Substitutions in a minibinder directed at an HTH marR-type domain-containing protein

The target was an HTH marR-type domain-containing protein with the sequence: MLFDLLERLTSLTRVWFREHPLLVDIQPIQLSALLYLARCNGYSNTPLAVAEYLGLTKGTVSQSLKALEAKGLLSKSQDARDKRSVHLLLTDEARNLLARVMPPAFLETAAGRMGGQAGELEQLLGDLLRNVQRATDVPSFGLCKTCRFHRQVAGEPFCGLTEEPLARPAIELICREHQFPEASQEQGQ

The starting minibinder had the sequence: GFIDLSPEEFEKEAEKMSYKELRKLLKEVTEEYLKVRNDEDQEEKYYLLKAQMKIIYKIMEKKKKQ

In silico complex, binder last:
Amino acid sequence: MLFDLLERLTSLTRVWFREHPLLVDIQPIQLSALLYLARCNGYSNTPLAVAEYLGLTKGTVSQSLKALEAKGLLSKSQDARDKRSVHLLLTDEARNLLARVMPPAFLETAAGRMGGQAGELEQLLGDLLRNVQRATDVPSFGLCKTCRFHRQVAGEPFCGLTEEPLARPAIELICREHQFPEASQEQGQ
Amino acid sequence: GFIDLSPEEFEKEAEKMSYKELRKLLKEVTEEYLKVRNDEDQEEKYYLLKAQMKIIYKIMEKKKKQ
């Protein structure tokens, strides 16, 4: 039941993607990379983080990123503190593209017909995703504010892993280092 | 040091360590990890250090319950 439903929903999403006039020159992997880069924090906008998020090899991701850069959809920026590190930034063209295609209208219409149950569905799908990630031993890539390393220092957000202060908007972004708090403290949810 | 150990050797040595020693080791491995996690030329070292952190977390979890 679950697998069949997920497979059918995924197939319909692929139909939407294939037929969208603004995505005609965009491969599915490339759209996924753009969506991730639009939602991730500054620790997480690197080629290795993209590869890990997508579950792809460094080489495959490198080819996709080069194609996106050639299309003017992303640019590379040298890390201010580590000149060997490269950060991937969406261009204004990419942000405009995503704003025009996301969220898919068919999904908004369907969720709208579910009324108040849409929020509950989203929570249940989030729970399923977390359990699948545990069962397959893959990184969670969750929001900073839910991370085991998320701290408050003098009332301001702080990352206990990097030992650095965080800007408040960043706590709502995806982080490559995200881990949920220890299960022994959370008790069986 | 610890970078030169195979995963099997690393786990064997880590299992001998106390919880306090493991916290110190975790800090050292994490510092090395943060140095390489953005370096496209050190992908093998990146994954080795990630594996070491995972091993340390696993063993610390066991020892915390004891």
């Amino acid at each position: 039941m679950l697998f069949d439903l997920l497979e059918r929903l995924t197939s319909l999403t692929r139909v939407w993607f294939r037929e969208h006039p603004l995505l005609v020159d965009i491969q599915p992997i490339q759209l996924s990379a753009l969506l991730y880069l639009a939602r991730c924090n500054g620790y997480s906008n690197t080629p290795l983080a993209v590869a890990e998020y997508l579950g792809l090899t460094k080489g495959t991701v490198s080819q996709s990123l080069k194609a996106l850069e050639a299309k003017g959809l992303l640019s590379k920026s040298q890390d201010a503190r580590d000149k060997r590190s490269v950060h991937l930034l969406l261009t204004d063209e990419a942000r405009n593209l995503l704003a025009r295609v996301m969220p898919p209208a068919f999904l908004e219409t369907a969720a709208g017909r579910m009324g108040g149950q849409a929020g509950e569905l989203e929570q249940l799908l989030g729970d399923l995703l977390r359990n699948v990630q545990r069962a397959t031993d893959v990184p969670s890539f969750g929001l900073c504010k839910t991370c085991r390393f998320h701290r408050q220092v003098a009332g301001e957000p702080f990352c206990g892993l990097t030992e650095e202060p965080l800007a408040r908007p960043a706590i709502e972004l995806i982080c490559r280092e995200h881990q949920f708090p220890e299960a022994s403290q959370e008790q069986g949810q | 040091g610890f970078i030169d150990l195979s995963p099997e050797e690393f786990e064997k040595e880590a299992e001998k360590m106390s919880y306090k020693e493991l916290r110190k080791l975790l800090k050292e491995v994490t510092e090395e990890y943060l140095k390489v996690r953005n370096d496209e030329d050190q992908e093998e070292k990146y994954y080795l250090l990630k594996a070491q952190m995972k091993i340390i977390y696993k063993i610390m979890e066991k020892k915390k319950k004891q």

All structures and binding outcomes described here were computational predictions rather than measurements.

1. With D41R, K50Y and K54Y, the modelled complex seemed far more loosely bound. Binder Lys50 and Lys54 had formed salt bridges with target Glu52 and Asp137, respectively, while binder Asp41 had no consistent partner. The mutant could not be placed reliably, possibly because neutral tyrosines could not complement those acidic residues. The starting design remained the parent.

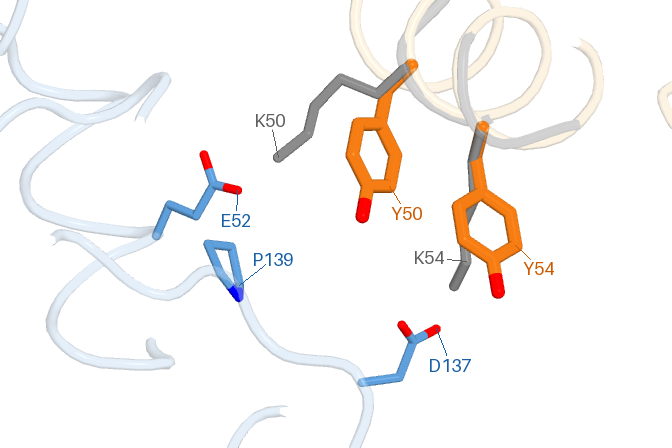
K50Y and K54Y are overlaid on the parent's pose, with old side chains gray, new ones orange, and target Glu52, Asp137 and Pro139 blue. Throughout, dashed lines are the polar contacts of just the one model drawn; the text counts only contacts that most of the models share.

2. The binder bearing K54R, K58R and E61D, all in helix 3, was predicted to engage the target more tightly and became the parent. Binder Glu61 had only grazed the target, whereas the shorter Asp61 formed a salt bridge with target Arg148 and lay against target Glu182 despite their like charges. Binder Arg54 lost the lysine's bridge to target Asp137, and binder Arg58 found no regular partner. The new bridge may have outweighed the loss, although no substitution was tested alone.

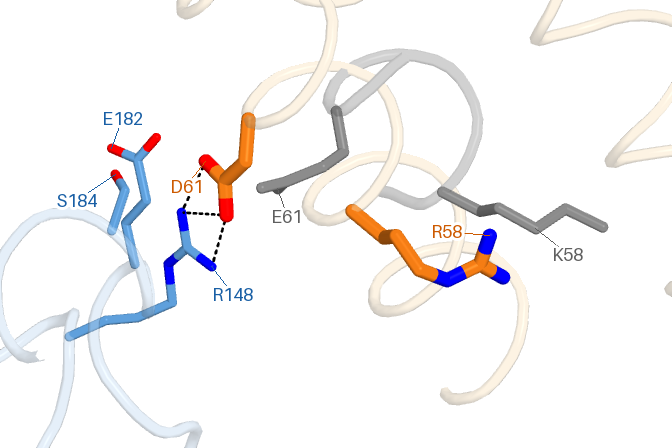
E61D and K58R are shown with target Arg148, Glu182 and Ser184.

3. Introducing E40F, Y47N and K50M sharply lowered predicted affinity. In the parent, loop residue Glu40 had paired with target Lys58, Tyr47 had rested against target Leu48 and Glu52, and Lys50 had bridged to target Glu52. No dependable binding mode emerged, plausibly reflecting the loss of complementary charges and aromatic packing.

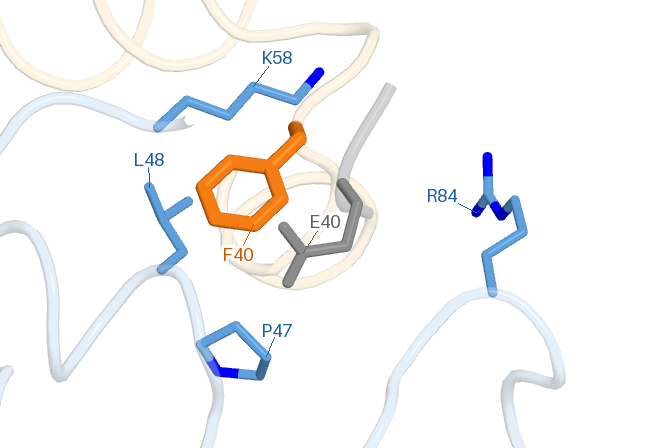
E40F is shown with target Pro47, Leu48, Lys58 and Arg84.

4. With Y46D, Y57W and D61H, the computed complex appeared much looser. Binder Tyr46 had hydrogen-bonded to target Glu52 and Arg176, binder Tyr57 had lain against target Arg148 and Phe149, and binder Asp61 had paired with that same Arg148. The mutant's placement was uncertain, but an aspartate near target Glu52 could have added repulsion to the loss of these contacts.

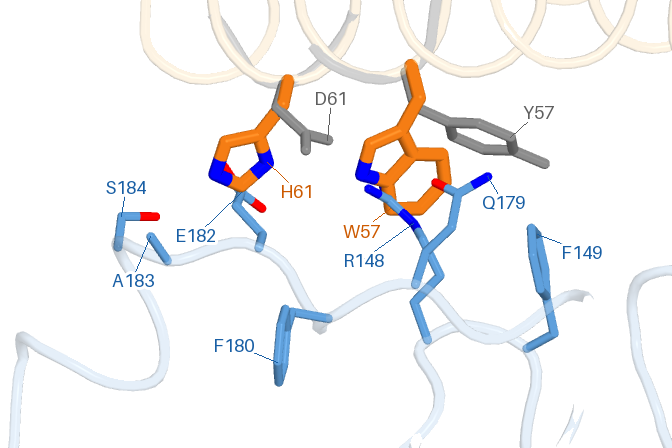
Y57W and D61H are overlaid on the parent's pose near target Arg148, Phe149, Gln179 and Glu182.

5. The binder carrying R37E and Y46M was expected to hold the target far less tightly than the parent. Binder loop residue Arg37 had contacted target Tyr43 and formed a salt bridge with target Glu177. Charge reversal probably opposed that pairing, and methionine lacked the hydrogen-bonding hydroxyl of binder Tyr46. No convincing arrangement was found.

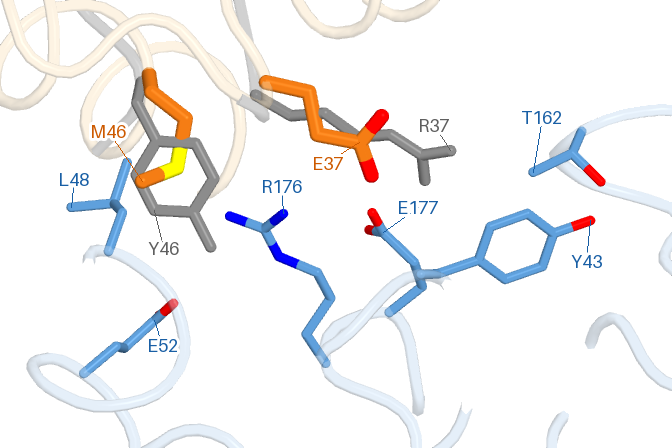
R37E and Y46M are superposed on the parent's pose beside target Tyr43, Glu52, Arg176 and Glu177.

6. Together, E43Y, Y57M and D61Y greatly reduced modelled affinity. Binder Glu43 had nestled against target Leu48 and Lys58, where tyrosine may have been too bulky. The other substitutions removed the ring and negative charge that had faced target Arg148, and the mutant's contacts could not be established.

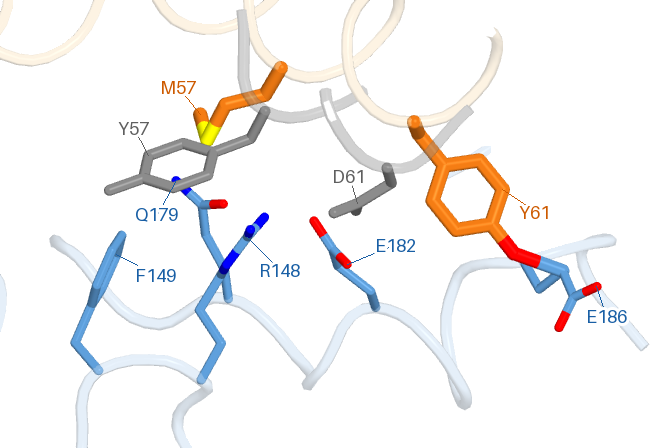
Y57M and D61Y are shown with target Arg148, Phe149, Gln179 and Glu182.

7. With N38F, R54I and D61A, the complex was predicted to be far more weakly bound. Binder Asn38 had touched target Ser85 and hydrogen-bonded to target Arg176, while binder Arg54 had made only glancing contacts. Nonpolar side chains could supply neither that hydrogen bond nor the salt bridge of binder Asp61, perhaps explaining why no clear orientation emerged.

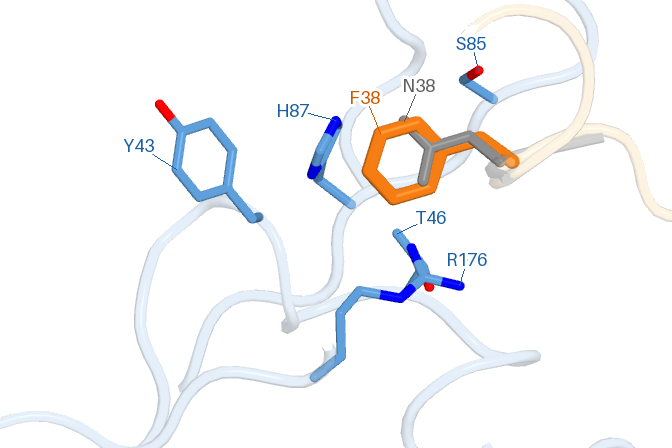
N38F is overlaid on the parent's pose among target Tyr43, Thr46, Ser85, His87 and Arg176.

8. The binder bearing D41A, K50R and R54A engaged the target far less tightly in the prediction. Binder Asp41 and Arg54 had only skimmed the target, but binder Lys50 had linked target Glu52 with the backbone of target Arg176. The mutant had no trustworthy placement despite keeping a positive charge at position 50. Arginine's geometry may have fitted poorly, although the alanines could also have been responsible.

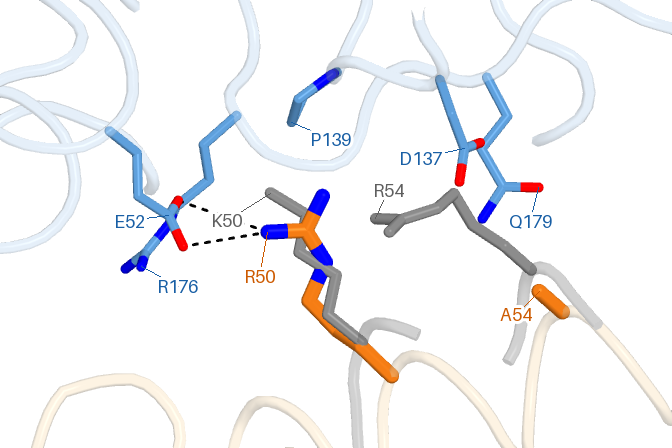
K50R and R54A are shown with target Glu52, Asp137, Pro139 and Arg176.

9. Introducing K50H and K65R greatly raised predicted affinity, and this mutant became the parent. Binder His50 exchanged the lysine's salt bridge to target Glu52 for a hydrogen bond, kept the bond to the backbone of target Arg176, and settled against target Pro139. Binder Arg65, like the lysine before it, remained peripheral. Elsewhere, binder Glu40 and Glu43 gained hydrogen bonds to the backbones of target Arg84 and Lys58, respectively. A compact polar ring plausibly combined bonding with packing, but its contribution was not isolated.

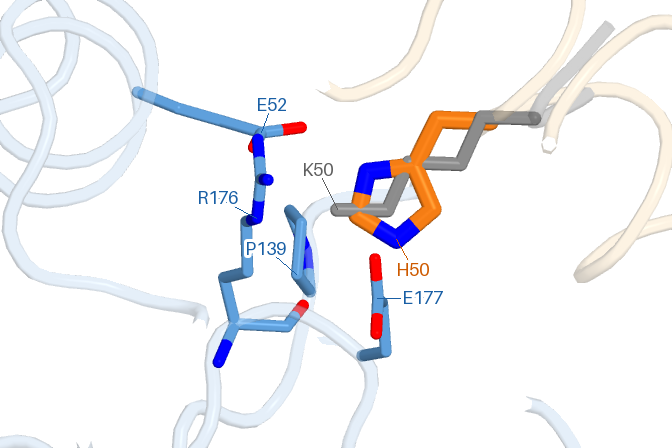
K50H is shown with target Glu52, Pro139, Arg176 and Glu177.

10. With Y57I and D61Q, the modelled complex seemed much more loosely bound. Binder Tyr57 had spread across target Arg148, Phe149 and Gln179, beside the salt bridge made by binder Asp61. Branched isoleucine and neutral glutamine probably replaced that flat ring and charge poorly, and the bound geometry became uncertain.

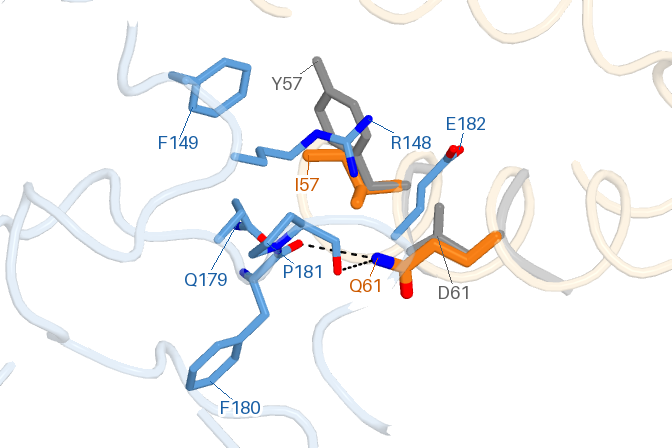
Y57I and D61Q are shown with target Arg148, Phe149, Gln179 and Glu182.

11. The binder carrying L34R, I55N and R65I was computed to engage the target less tightly than the parent. Binder Arg34 gained a hydrogen bond to the backbone of target Leu161, which the original leucine had merely brushed. Binder position 55 lost a faint contact with target Asp137, and position 65 stayed marginal. Meanwhile, binder Arg37 lost its packing against target Tyr43, and binder Glu40 its backbone bond to target Arg84. These loop losses may have outweighed the gain.

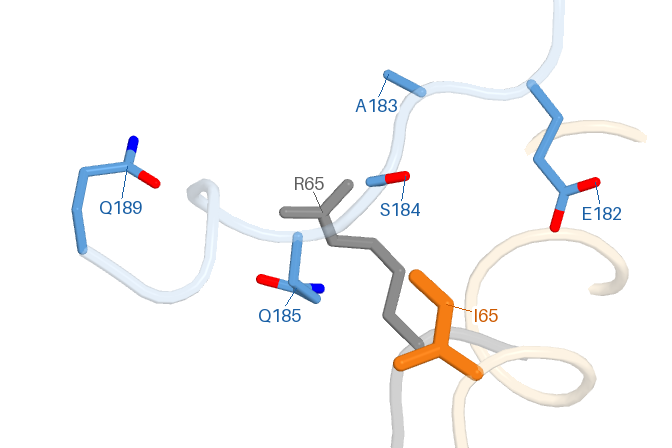
R65I is shown with target Glu182, Ala183, Ser184, Gln185 and Gln189.

12. The combination of M53Q, Y57W and D61N sharply lowered expected affinity. Binder Met53 had made hydrophobic contact with target Leu161, for which glutamine was probably too polar. Tryptophan kept position 57 aromatic but enlarged it, while asparagine kept the shape of binder Asp61 without its charge. The mutant could not be positioned with confidence, and these effects remained inseparable.

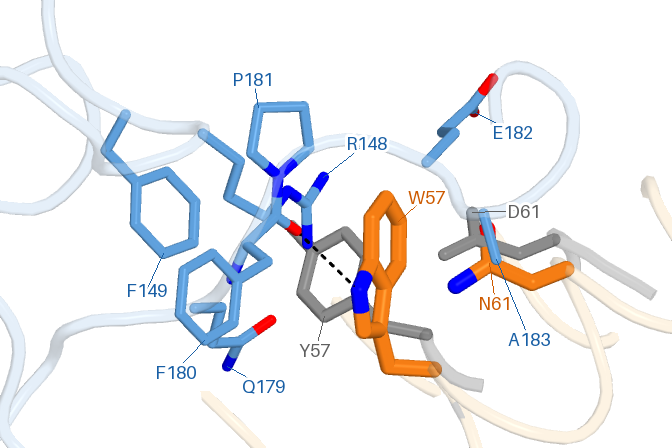
Y57W and D61N are shown with target Arg148, Phe149, Gln179 and Glu182.

13. With K45R, M53Q and R65K, the predicted complex was far looser. Binder position 45 had no stable contact before or after, and position 65 remained at the fringe. Binder Gln53 only grazed target Leu161, where methionine had packed, and the binder's loop lost contacts with target Tyr43, Leu48 and Arg84. This suggested a role for hydrophobic packing at position 53, without excluding a cost from the other substitutions.

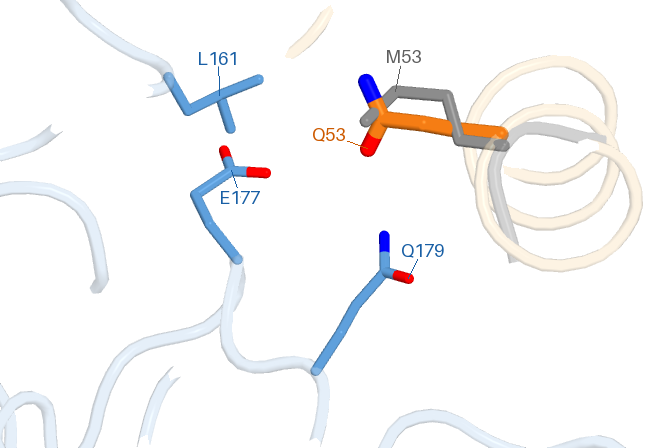
M53Q is shown with target Leu161, Glu177 and Gln179.

14. The binder bearing Y46K and M53S was predicted to hold the target far less tightly than the parent. Besides hydrogen-bonding, binder Tyr46 had fitted against target Leu48, Glu52 and Arg176. Lysine might have been repelled by that arginine, and serine was probably too short to reach target Leu161, although no reliable structure was available to confirm either idea.

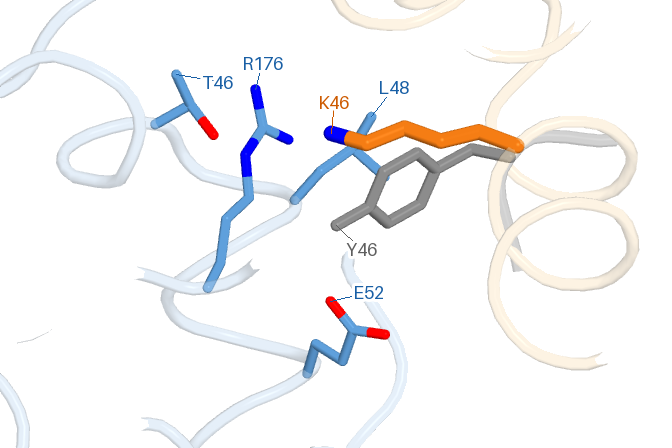
Y46K is superposed on the parent's pose beside target Thr46, Leu48, Glu52 and Arg176.

15. Introducing N38S, Y46N and M53N greatly reduced computed affinity. Binder Asn38 and Tyr46 had both hydrogen-bonded to target Arg176, and binder Met53 had adjoined target Leu161. The smaller polar replacements presumably lacked the necessary reach and packing surface, and the binding mode was unresolved.

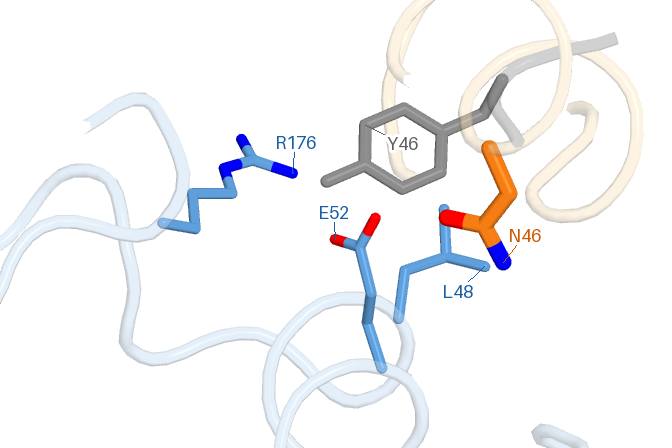
Y46N is overlaid on the parent's pose beside target Leu48, Glu52 and Arg176.

The best design was mutant 9, which carried K50H, K54R, K58R, E61D and K65R and was predicted to bind far more tightly than the starting binder. Its sequence was: GFIDLSPEEFEKEAEKMSYKELRKLLKEVTEEYLKVRNDEDQEEKYYLLHAQMRIIYRIMDKKKRQ

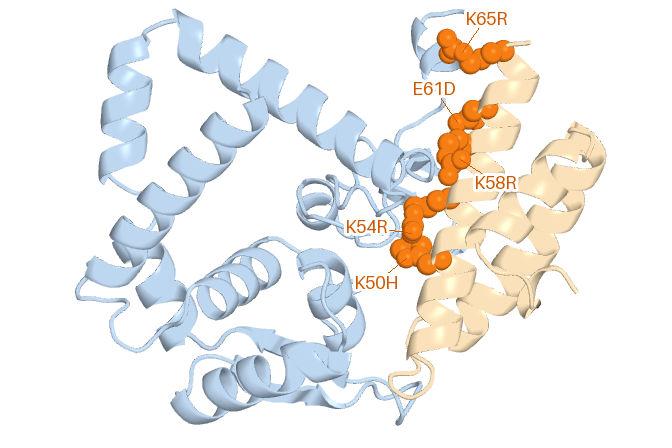
The final complex is shown with the target pale blue, the binder pale orange, and side chains differing from the start as orange spheres.

Overall, the predictions favored an interface carried by helix 3 and the preceding loop, although substitutions were always made in groups and individual preferences were therefore inferred. At its centre, they favored rings capable of hydrogen bonding, binder Tyr46 and His50, against target Glu52 and Arg176. Further along, the preferred binder offered hydrophobic Met53 to target Leu161, aromatic Tyr57 to target Arg148 and Phe149, and short, acidic Asp61 to target Arg148. Binder Arg54 and Arg58 both paired with target Asp137 in the final model. In the loop, the predictions favored a positive residue at 37 for target Glu177, a polar amide at 38 for target Arg176, and an acid at 40 for target Lys58. They disfavored combinations that removed the charges at binder positions 37, 40 or 61, replaced Tyr46 or Tyr57, or made position 53 polar.